# Designing a minibinder for an AbiEi antitoxin domain protein

The target is the AbiEi antitoxin C-terminal domain-containing protein of *Bacteroides cellulosilyticus*.

Target sequence: MEDSISGKIRRRITKGRLGKIYFAKDFTDFGNDELINKALFRLEQNKVLVRLSHGIYLYPVIDKQLGLLYPAPDKIAKAIAKRDNARIIPTGSHAMNLLGLSTQVPMNVVYLTDGSPRKVNIGKRKILFKKTSPRNFEYKGKVIPLVVSALKEIGKENVSPDQMKQLEQILSQSEEKKILLNDANHAPAWIKKTILPLINKL

Starting binder sequence: MKKLEKELKEALKTIKLQLKILEELLRYYAKEAPNMSLIDRLFLQSEIKQTINNIEKIAPSPVKEVIKELKQ

In silico complex, binder last:
Amino acid sequence: MEDSISGKIRRRITKGRLGKIYFAKDFTDFGNDELINKALFRLEQNKVLVRLSHGIYLYPVIDKQLGLLYPAPDKIAKAIAKRDNARIIPTGSHAMNLLGLSTQVPMNVVYLTDGSPRKVNIGKRKILFKKTSPRNFEYKGKVIPLVVSALKEIGKENVSPDQMKQLEQILSQSEEKKILLNDANHAPAWIKKTILPLINKL
Amino acid sequence: MKKLEKELKEALKTIKLQLKILEELLRYYAKEAPNMSLIDRLFLQSEIKQTINNIEKIAPSPVKEVIKELKQ
């Protein structure tokens, strides 16, 4: 026949943007899961796609100087979370870096999730989804849970004056004071004690 | 000289691509940042920073080599 499943999938991908992430479920209109996965494997073998993880493929931009250009880790993580109907919160050194509390760019980009744990390789870096308590997703806003994750990584005794100043700036530009106060009361006790004075100044 | 010229051309091609990406990100940020949540703004800022770092990683080496050649 004129069009194989691989040919149909290839046409849909090549009409799309370079750097787009595809999941096997994006092609269920062409056949069952076994046929689709086989076709995606063939497209990877033919170097049309790069496999990021099982069932997750990248339509790549390849640059002679920089090599394979991956989308930003946060874009990949958001796409996966959306597909999984899951929520994510950056954590660890990634949370610290996002908030400007550290200049180090982590090799392991870690997110807390209420979905399935996952590991995705992006070159030498990794995206890690770690399952966490539903309590971590019971904040009203999105800022305080990110701050909580960063402060847990820094540690109770290790928050510097420069980091406190940065936290004050982040909080001032973030969300309504009512939301920040409500969420601070949900945070662990020492974190609440650390950030509540900053929120009260707003 | 031929090797250096080729390396400079390839570096400039990559810089041009990264500058185009950066322009698109900055235009999107300017247009959409007032309507973004903080976390989405932080993700976009991180992507902008990564693009700038890509440019900086490439530019100093080819420029340094050219400057050395011109001064000799």
């Amino acid at each position: 026949m004129e069009d194989s499943i691989s040919g149909k999938i290839r046409r849909r991908i090549t009409k799309g943007r370079l750097g787009k992430i595809y999941f096997a479920k994006d092609f269920t209109d062409f056949g069952n899961d076994e046929l689709i996965n086989k076709a995606l494997f063939r497209l990877e073998q033919n170097k049309v796609l790069v496999r990021l993880s099982h069932g997750i493929y990248l339509y790549p931009v390849i640059d002679k100087q920089l090599g394979l250009l991956y989308p930003a880790p946060d874009k990949i993580a958001k796409a996966i979370a959306k597909r999984d109907n899951a929520r994510i919160i950056p954590t660890g050194s990634h949370a610290m870096n996002l908030l400007g509390l550290s200049t180090q760019v982590p090799m392991n980009v870690v997110y807390l999730t209420d979905g399935s744990p996952r590991k995705v390789n992006i070159g030498k870096r990794k995206i890690l989804f770690k399952k966490t308590s539903p309590r971590n997703f019971e904040y009203k806003g999105k800022v305080i849970p990110l701050v909580v994750s960063a402060l847990k990584e820094i540690g109770k005794e290790n928050v510097s004056p420069d980091q406190m100043k940065q936290l004050e700036q982040i909080l001032s530009q973030s969300e309504e004071k009512k939301i920040l106060l409500n969420d601070a009361n949900h945070a662990p006790a020492w974190i609440k004690k650390t950030i509540l004075p900053l929120i009260n100044k707003l | 000289m031929k090797k250096l010229e080729k390396e400079l051309k390839e570096a400039l091609k990559t810089i041009k691509l990264q500058l185009k990406i950066l322009e698109e990100l900055l235009r999107y940020y300017a247009k959409e940042a007032p309507n973004m949540s903080l976390i989405d703004r932080l993700f976009l800022q991180s992507e902008i920073k990564q693009t700038i770092n890509n440019i900086e990683k490439i530019a100093p080496s080819p420029v340094k080599e050219v400057i050395k050649e011109l001064k000799q």

Every structure and outcome described here is a model's prediction, not an experimental measurement.

## Round 1: phenylalanine 43 to methionine, glutamine 50 to isoleucine, asparagine 54 to glycine

On the binder's second helix, Phe43 rests against target Asp74, Lys78, Pro90 and Leu98, Gln50 grazes target Ala72 and Pro73, and Asn54 meets target Leu66. Summary for these edits: a predicted setback. The variant cannot be placed reliably, so contacts offer no explanation. The starting binder remains the template, the best design so far.

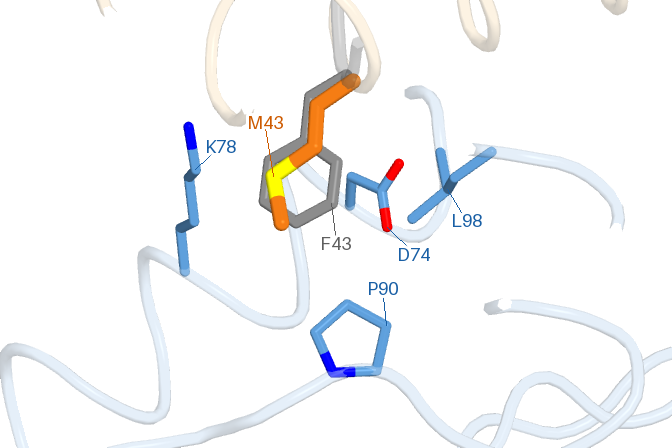
Phenylalanine 43 to methionine, with the old side chain gray, the new one orange, and target Asp74, Lys78, Pro90 and Leu98 blue. Throughout, dashed lines are the polar contacts of just the one model drawn; a bond that most other predictions lack is treated as absent in the text.

## Round 2: alanine 11 to tyrosine, threonine 14 to leucine, phenylalanine 43 to asparagine

Besides Phe43, this round replaces first-helix Ala11, which brushes target Gln65, and Thr14, which hydrogen-bonds to target Asp63. Think of the set as a large downgrade to predicted binding. No dependable pose emerges, though leucine's lack of a hydroxyl may contribute.

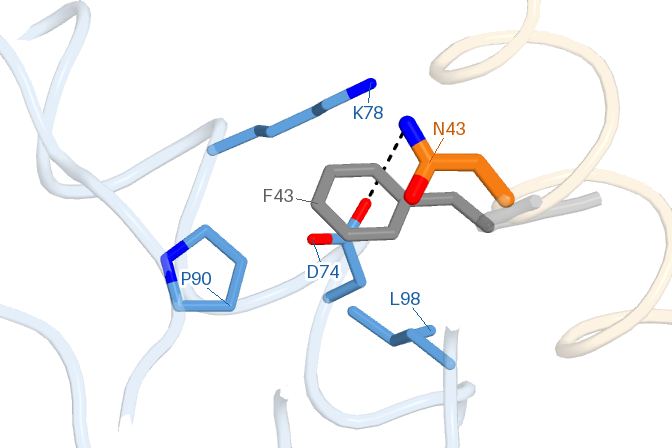
Phenylalanine 43 to asparagine, beside target Asp74, Lys78 and Leu98.

## Round 3: glutamate 10 to aspartate, leucine 17 to glutamine, glutamine 50 to histidine

Binder Glu10 forms a salt bridge with target Lys64, while Leu17 and Gln50 hardly reach the target. With these edits, binding is expected to increase, and the variant becomes the template.

The binder shifts. Asp10 rests against target Lys64, Gln17 meets target Leu18 and Val61, and Glu24 pairs with target Arg17. His50 lies against target Pro71 and Ala72 and hydrogen-bonds to the Tyr70 backbone. A polar ring plausibly suits this loop's accessible backbone, although its contribution is not isolated.

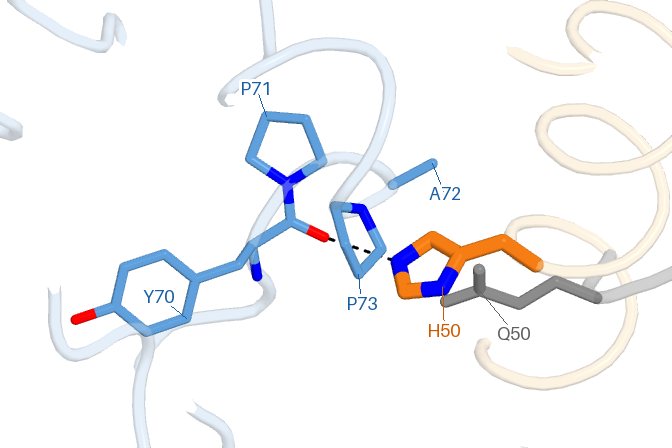
Glutamine 50 to histidine, beside target Tyr70, Pro71 and Ala72.

## Round 4: phenylalanine 43 to glutamine

The binder's Phe43 ring touches both charged and nonpolar target residues. Summary for this edit: a predicted improvement, carried forward. Gln43 keeps contact with target Leu98 and hydrogen-bonds to Asp74 and Lys78, while binder Ile39 gains target Leu146. The amide probably helps by donating to the acid and accepting from the lysine, which phenylalanine cannot do.

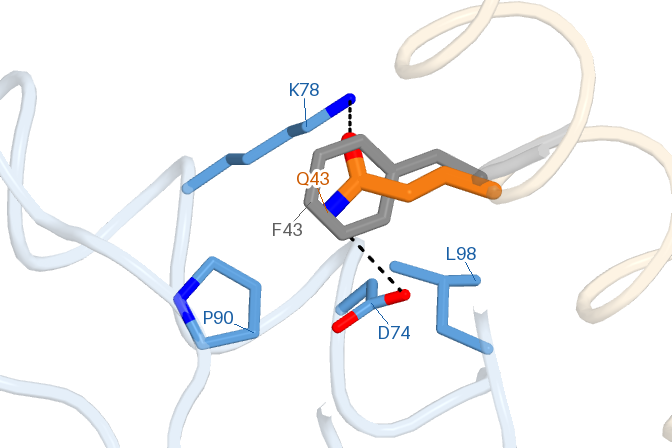
Phenylalanine 43 to glutamine, beside target Asp74, Lys78 and Leu98.

## Round 5: aspartate 10 to glutamate, glutamate 24 to leucine, glutamine 43 to asparagine, isoleucine 58 to valine

The outgoing residues engage target Lys64, Arg17, the Asp74 and Lys78 pair, and Leu69, respectively. Think of this variant as a predicted downgrade. In a shifted pose, binder Glu10 and Val58 lack steady partners, Leu24 forfeits the salt bridge, and Asn43 touches target Asp74 without hydrogen bonding. These losses may add up.

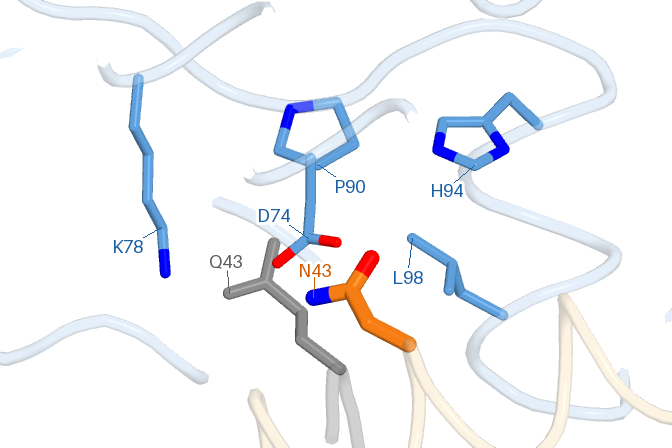
Glutamine 43 to asparagine, beside target Asp74, Lys78 and Leu98.

## Round 6: isoleucine 21 to glutamate, isoleucine 39 to valine, isoleucine 58 to histidine

Binder Ile21 skims target Leu18, Ile39 sits against target Lys142, Val143 and Leu146, and Ile58 meets target Leu69. Binding is expected to fall sharply relative to the template. Val39 keeps the same partners, Glu21 takes over binder Glu47's salt bridge to target Lys75, and His58 touches target Asp63, Leu66 and Leu69. The polar replacements near leucines seem the likelier cause.

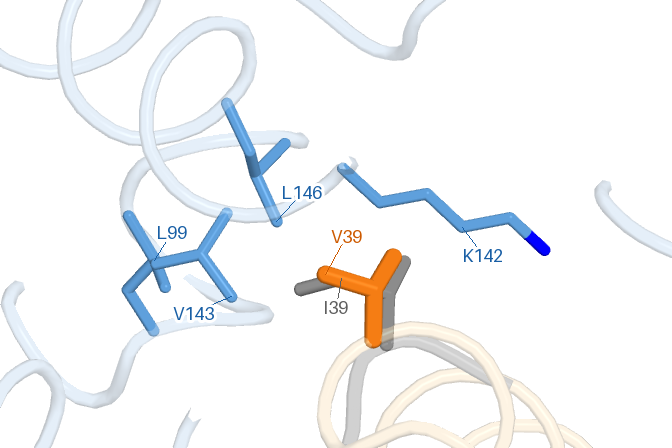
Isoleucine 39 to valine, beside target Lys142, Val143 and Leu146.

## Round 7: leucine 38 to asparagine, isoleucine 39 to leucine, glutamine 43 to glutamate

Binder Leu38 covers target Ile170 and Ser174, next to Ile39's patch, while Gln43 links target Asp74 and Lys78. Summary for the trio: a large predicted setback. Asn38 moves to target Gln173 and Leu39 loses target Leu146, thinning the hydrophobic contact. Glu43 pairs with target Lys78, but nearby Asp74 may repel it.

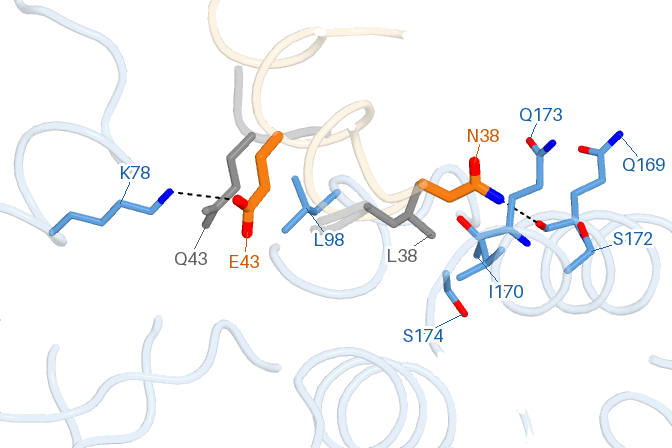
Leucine 38 to asparagine and glutamine 43 to glutamate, with target Lys78, Ile170 and Gln173.

## Round 8: threonine 14 to methionine, leucine 38 to histidine, isoleucine 39 to tryptophan

Binder Thr14 bonds to target Asp63, and Leu38 and Ile39 cover the target's Val143, Leu146 and Ile170. Think of these edits as a severe downgrade to modelled binding. The binder's placement becomes uncertain. Bulky rings may fit the patch poorly, and methionine cannot replace threonine's hydroxyl.

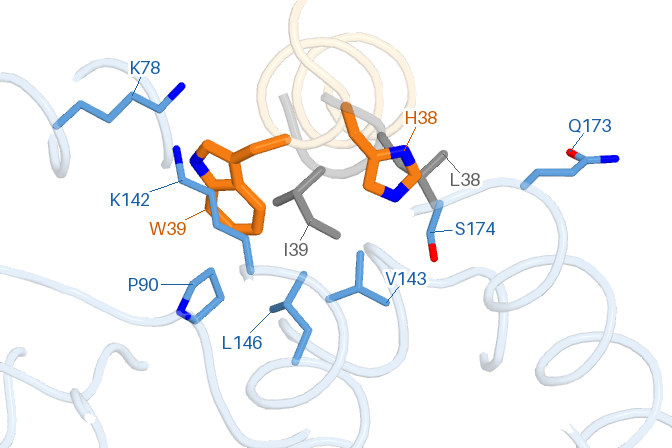
Isoleucine 39 to tryptophan and leucine 38 to histidine, with target Val143, Leu146 and Ser174.

## Round 9: glutamine 17 to isoleucine, glutamine 18 to leucine, glutamine 43 to threonine

Binder Gln17 touches target Leu18 and Val61, Gln18 touches target Leu69, and Gln43 makes its hydrogen bonds. Binding is expected to stay about level, and the template stands. The new first-helix residues keep the same partners, while Thr43 merely touches target Asp74. Better nonpolar packing may offset the lost bonds.

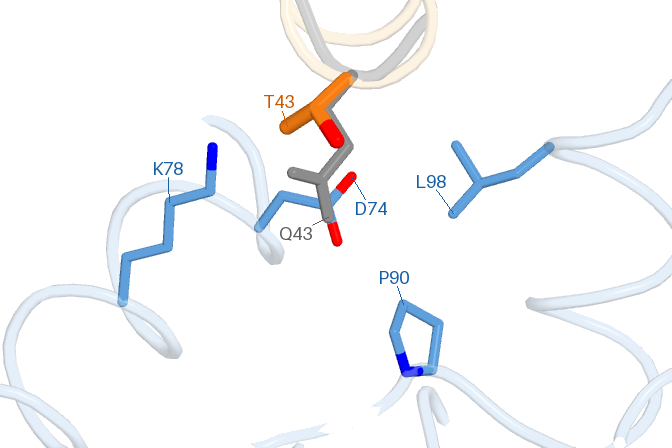
Glutamine 43 to threonine, beside target Asp74 and Lys78.

## Round 10: aspartate 10 to tyrosine

Binder Asp10 lies against target Lys64. Summary for this edit: a predicted setback. Tyr10 keeps that contact, and binder Ser61 gains a hydrogen bond to target Gln65. The contacts do not explain the decline, though removing negative charge near a lysine might.

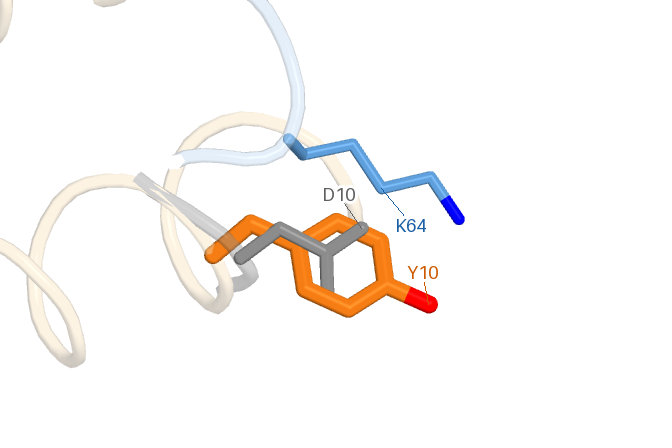
Aspartate 10 to tyrosine, beside target Lys64.

## Round 11: aspartate 10 to tyrosine, glutamine 17 to serine, glutamate 47 to tryptophan, asparagine 54 to aspartate

Alongside Asp10 and Gln17, the binder gives up Glu47, paired with target Lys75, and Asn54, which grazes target Leu69 and Tyr70. Think of the combination as a predicted downgrade. Tyr10 and Asp54 keep the old contacts, Ser17 loses target Leu18, and Trp47 trades the salt bridge for packing. Tyr10, unfavorable alone, could account for the decline.

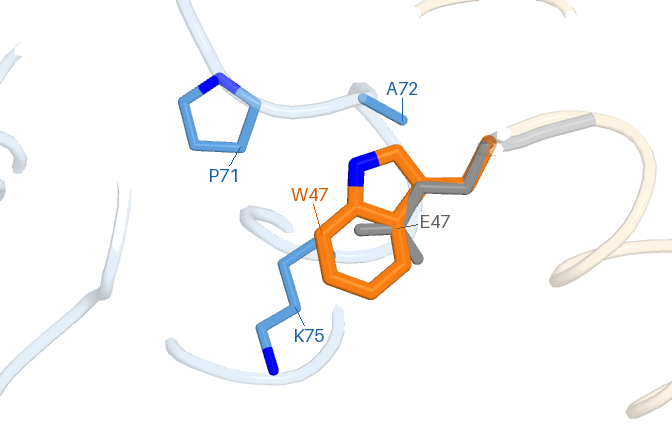
Glutamate 47 to tryptophan, beside target Ala72 and Lys75.

## Round 12: aspartate 10 to isoleucine, arginine 41 to tyrosine, isoleucine 58 to valine

The outgoing residues touch target Lys64, Gln173 (faintly) and Leu69, respectively. Binding is expected to drop far below the template's. Ile10 stays on target Lys64, Tyr41 finds no steady partner, and Val58 moves to target Asp63 and Leu66. Losing the binder's Asp10 charge and Glu47 salt bridge may matter, but the cause is unresolved.

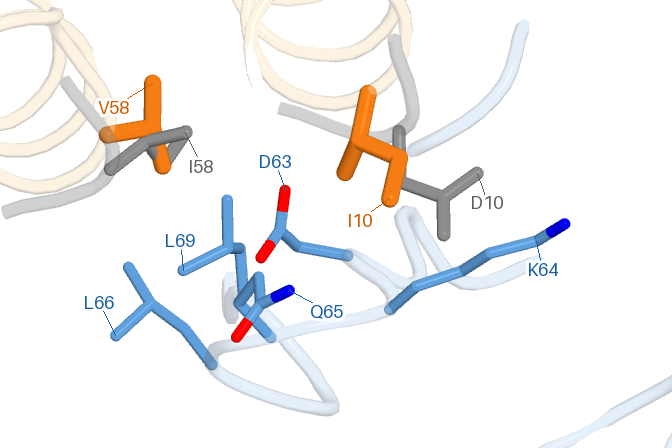
Isoleucine 58 to valine and aspartate 10 to isoleucine, with target Asp63, Lys64 and Leu66.

## Round 13: glutamate 24 to aspartate, isoleucine 39 to valine, isoleucine 58 to valine

Binder Glu24 pairs with target Arg17, Ile39 covers the target's Val143 patch, and Ile58 meets target Leu69. Summary for these shortenings: a predicted improvement, and the new template.

Asp24 and Val39 keep their partners, and Val58 meets target Asp63. Binder Asp40 gains a salt bridge to target Lys142 and Asn54 bonds to the target's Tyr70 backbone, although Glu47 loses its bridge. Smaller side chains may let the helices settle better. Both valines also appear in rejected variants, so a combination's result need not apply to each edit.

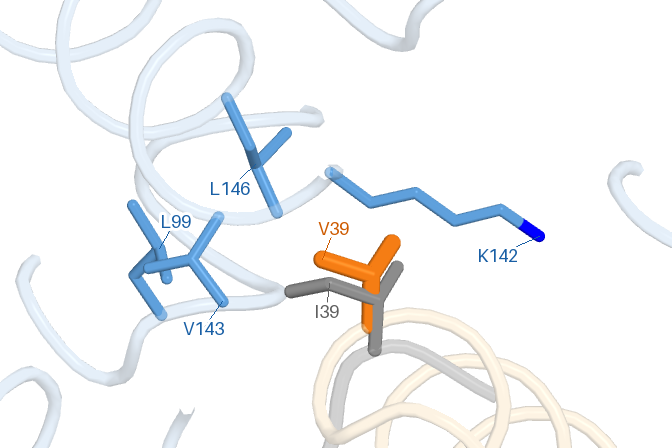
Isoleucine 39 to valine, beside target Lys142, Val143 and Leu146.

## Round 14: glutamine 18 to leucine, asparagine 54 to aspartate, serine 61 to valine, proline 62 to methionine

Binder Gln18 now only skims target Val61 and Leu69, Asn54 holds its backbone bond, and Ser61 and Pro62 lack steady partners. Think of this set as a predicted upgrade, and all four edits enter the template.

Binder Leu18 meets target Leu69, and binder Val61 meets target Gln65 and Leu66, the latter also reached by binder Val58. Met62 remains unengaged. Nonpolar cover for the loop's leucines probably outweighs the hydrogen bond lost with Asp54.

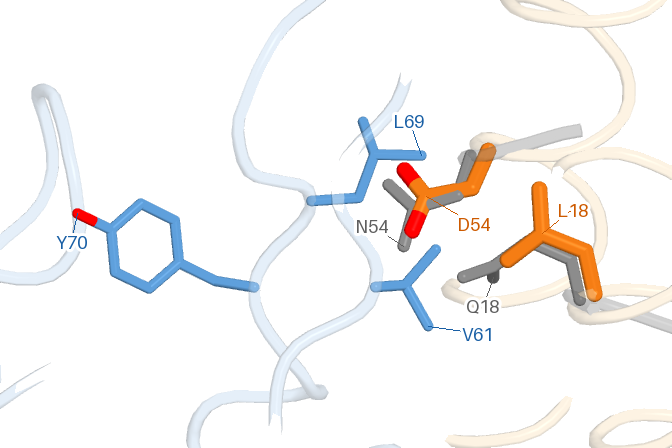
Asparagine 54 to aspartate and glutamine 18 to leucine, with target Val61, Leu69 and Tyr70.

## Round 15: leucine 18 to phenylalanine, leucine 42 to lysine, glutamine 43 to glutamate

Binder Leu18 touches target Leu69, Leu42 brushes target Leu98 and Leu99, and Gln43 bonds to target Asp74 and Lys78. Binding is expected to decrease greatly. Without a trustworthy pose, one can only suspect the new charges beside the target's leucines and Asp74.

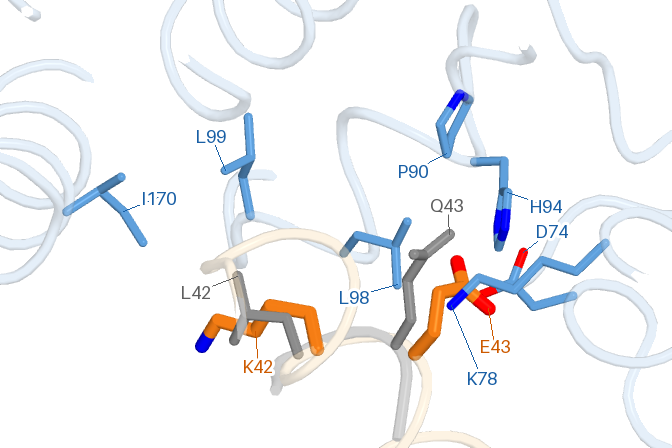
Glutamine 43 to glutamate and leucine 42 to lysine, overlaid on the template's pose beside target Asp74, Lys78, Leu98 and Leu99.

## Round 16: arginine 41 to leucine, leucine 42 to tryptophan, lysine 57 to arginine

These second-helix residues lightly touch target Gln173, the Leu98 and Leu99 pair, and Leu66, respectively. Summary for the variant: a predicted setback. Leu41 has no steady partner, Arg57 rests on target Leu66, and Trp42 reaches target Leu99, Leu146 and Ile170. Binder Leu38 and Val58 lose target Ile170 and Leu66, suggesting that the added bulk displaces existing contacts.

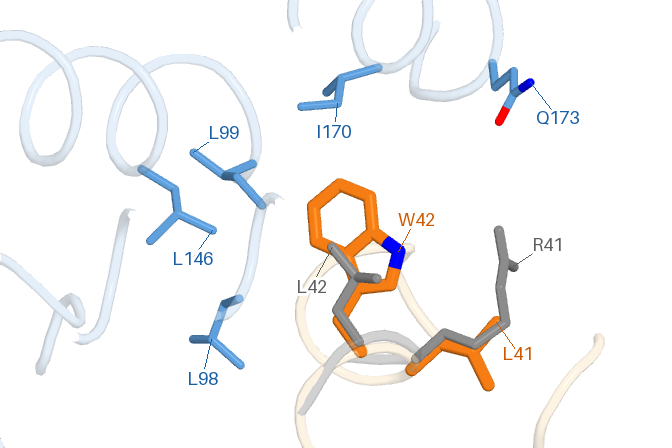
Leucine 42 to tryptophan and arginine 41 to leucine, with target Leu99, Leu146, Ile170 and Gln173.

## Round 17: aspartate 24 to glutamine, glutamate 47 to aspartate, valine 61 to serine

Binder Asp24 pairs with target Arg17, Glu47 lies against target Ala72 and Lys75, and Val61 covers target Gln65 and Leu66. Once these edits are made, binding is expected to decrease. Gln24 loses the salt bridge, Asp47 sits near like-charged target Asp74, and Ser61 retains only target Leu66. Each could contribute.

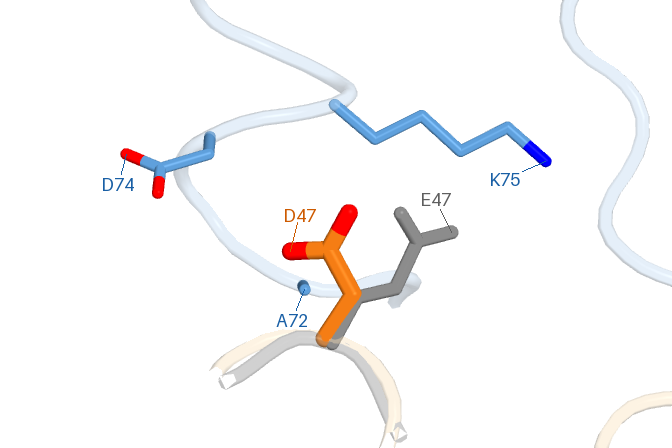
Glutamate 47 to aspartate, beside target Ala72, Asp74 and Lys75.

## What this target wants from a binder

The round 14 template is the best design overall, predicted to bind far better than the start. It combines the edits of rounds 3, 4, 13 and 14.

Final binder sequence: MKKLEKELKDALKTIKQLLKILEDLLRYYAKEAPNMSLVDRLQLQSEIKHTINDIEKVAPVMVKEVIKELKQ

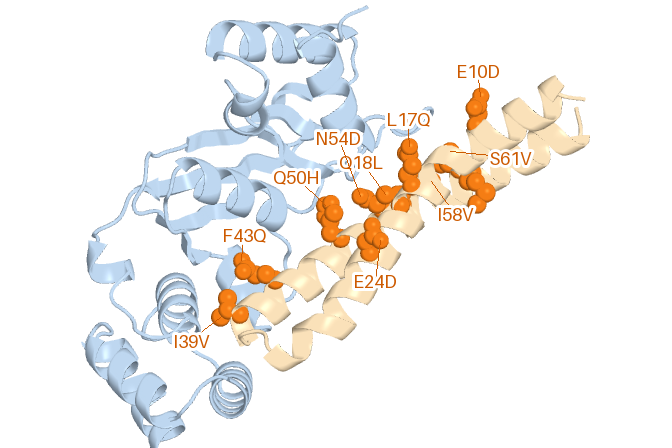
The final complex, with the target pale blue, the binder pale orange, and side chains that differ from the start as orange spheres.

At the center of the binder's second helix, the predictions favor hydrogen-bonding side chains: Gln43 between target Asp74 and Lys78, and His50 against the target backbone at Tyr70 and Ala72. Only Gln43's benefit is shown in isolation.

On either side, they favor modest aliphatic residues: binder Leu38 and Val39 on target Val143, Leu146 and Ile170, and binder Leu18, Val58 and Val61 on target Leu66 and Leu69. Around these, they favor Thr14 for target Asp63, acids at binder positions 24 and 40 for target Arg17 and Lys142, and Glu47 beside target Lys75. Aspartate fares better than tyrosine at binder position 10, although its contact fades in the final design.

Judging from combined edits, the predictions favor avoiding glutamate at binder position 43 or aspartate at 47, both near target Asp74, polar residues at binder position 38, and tryptophan at 39 or 42.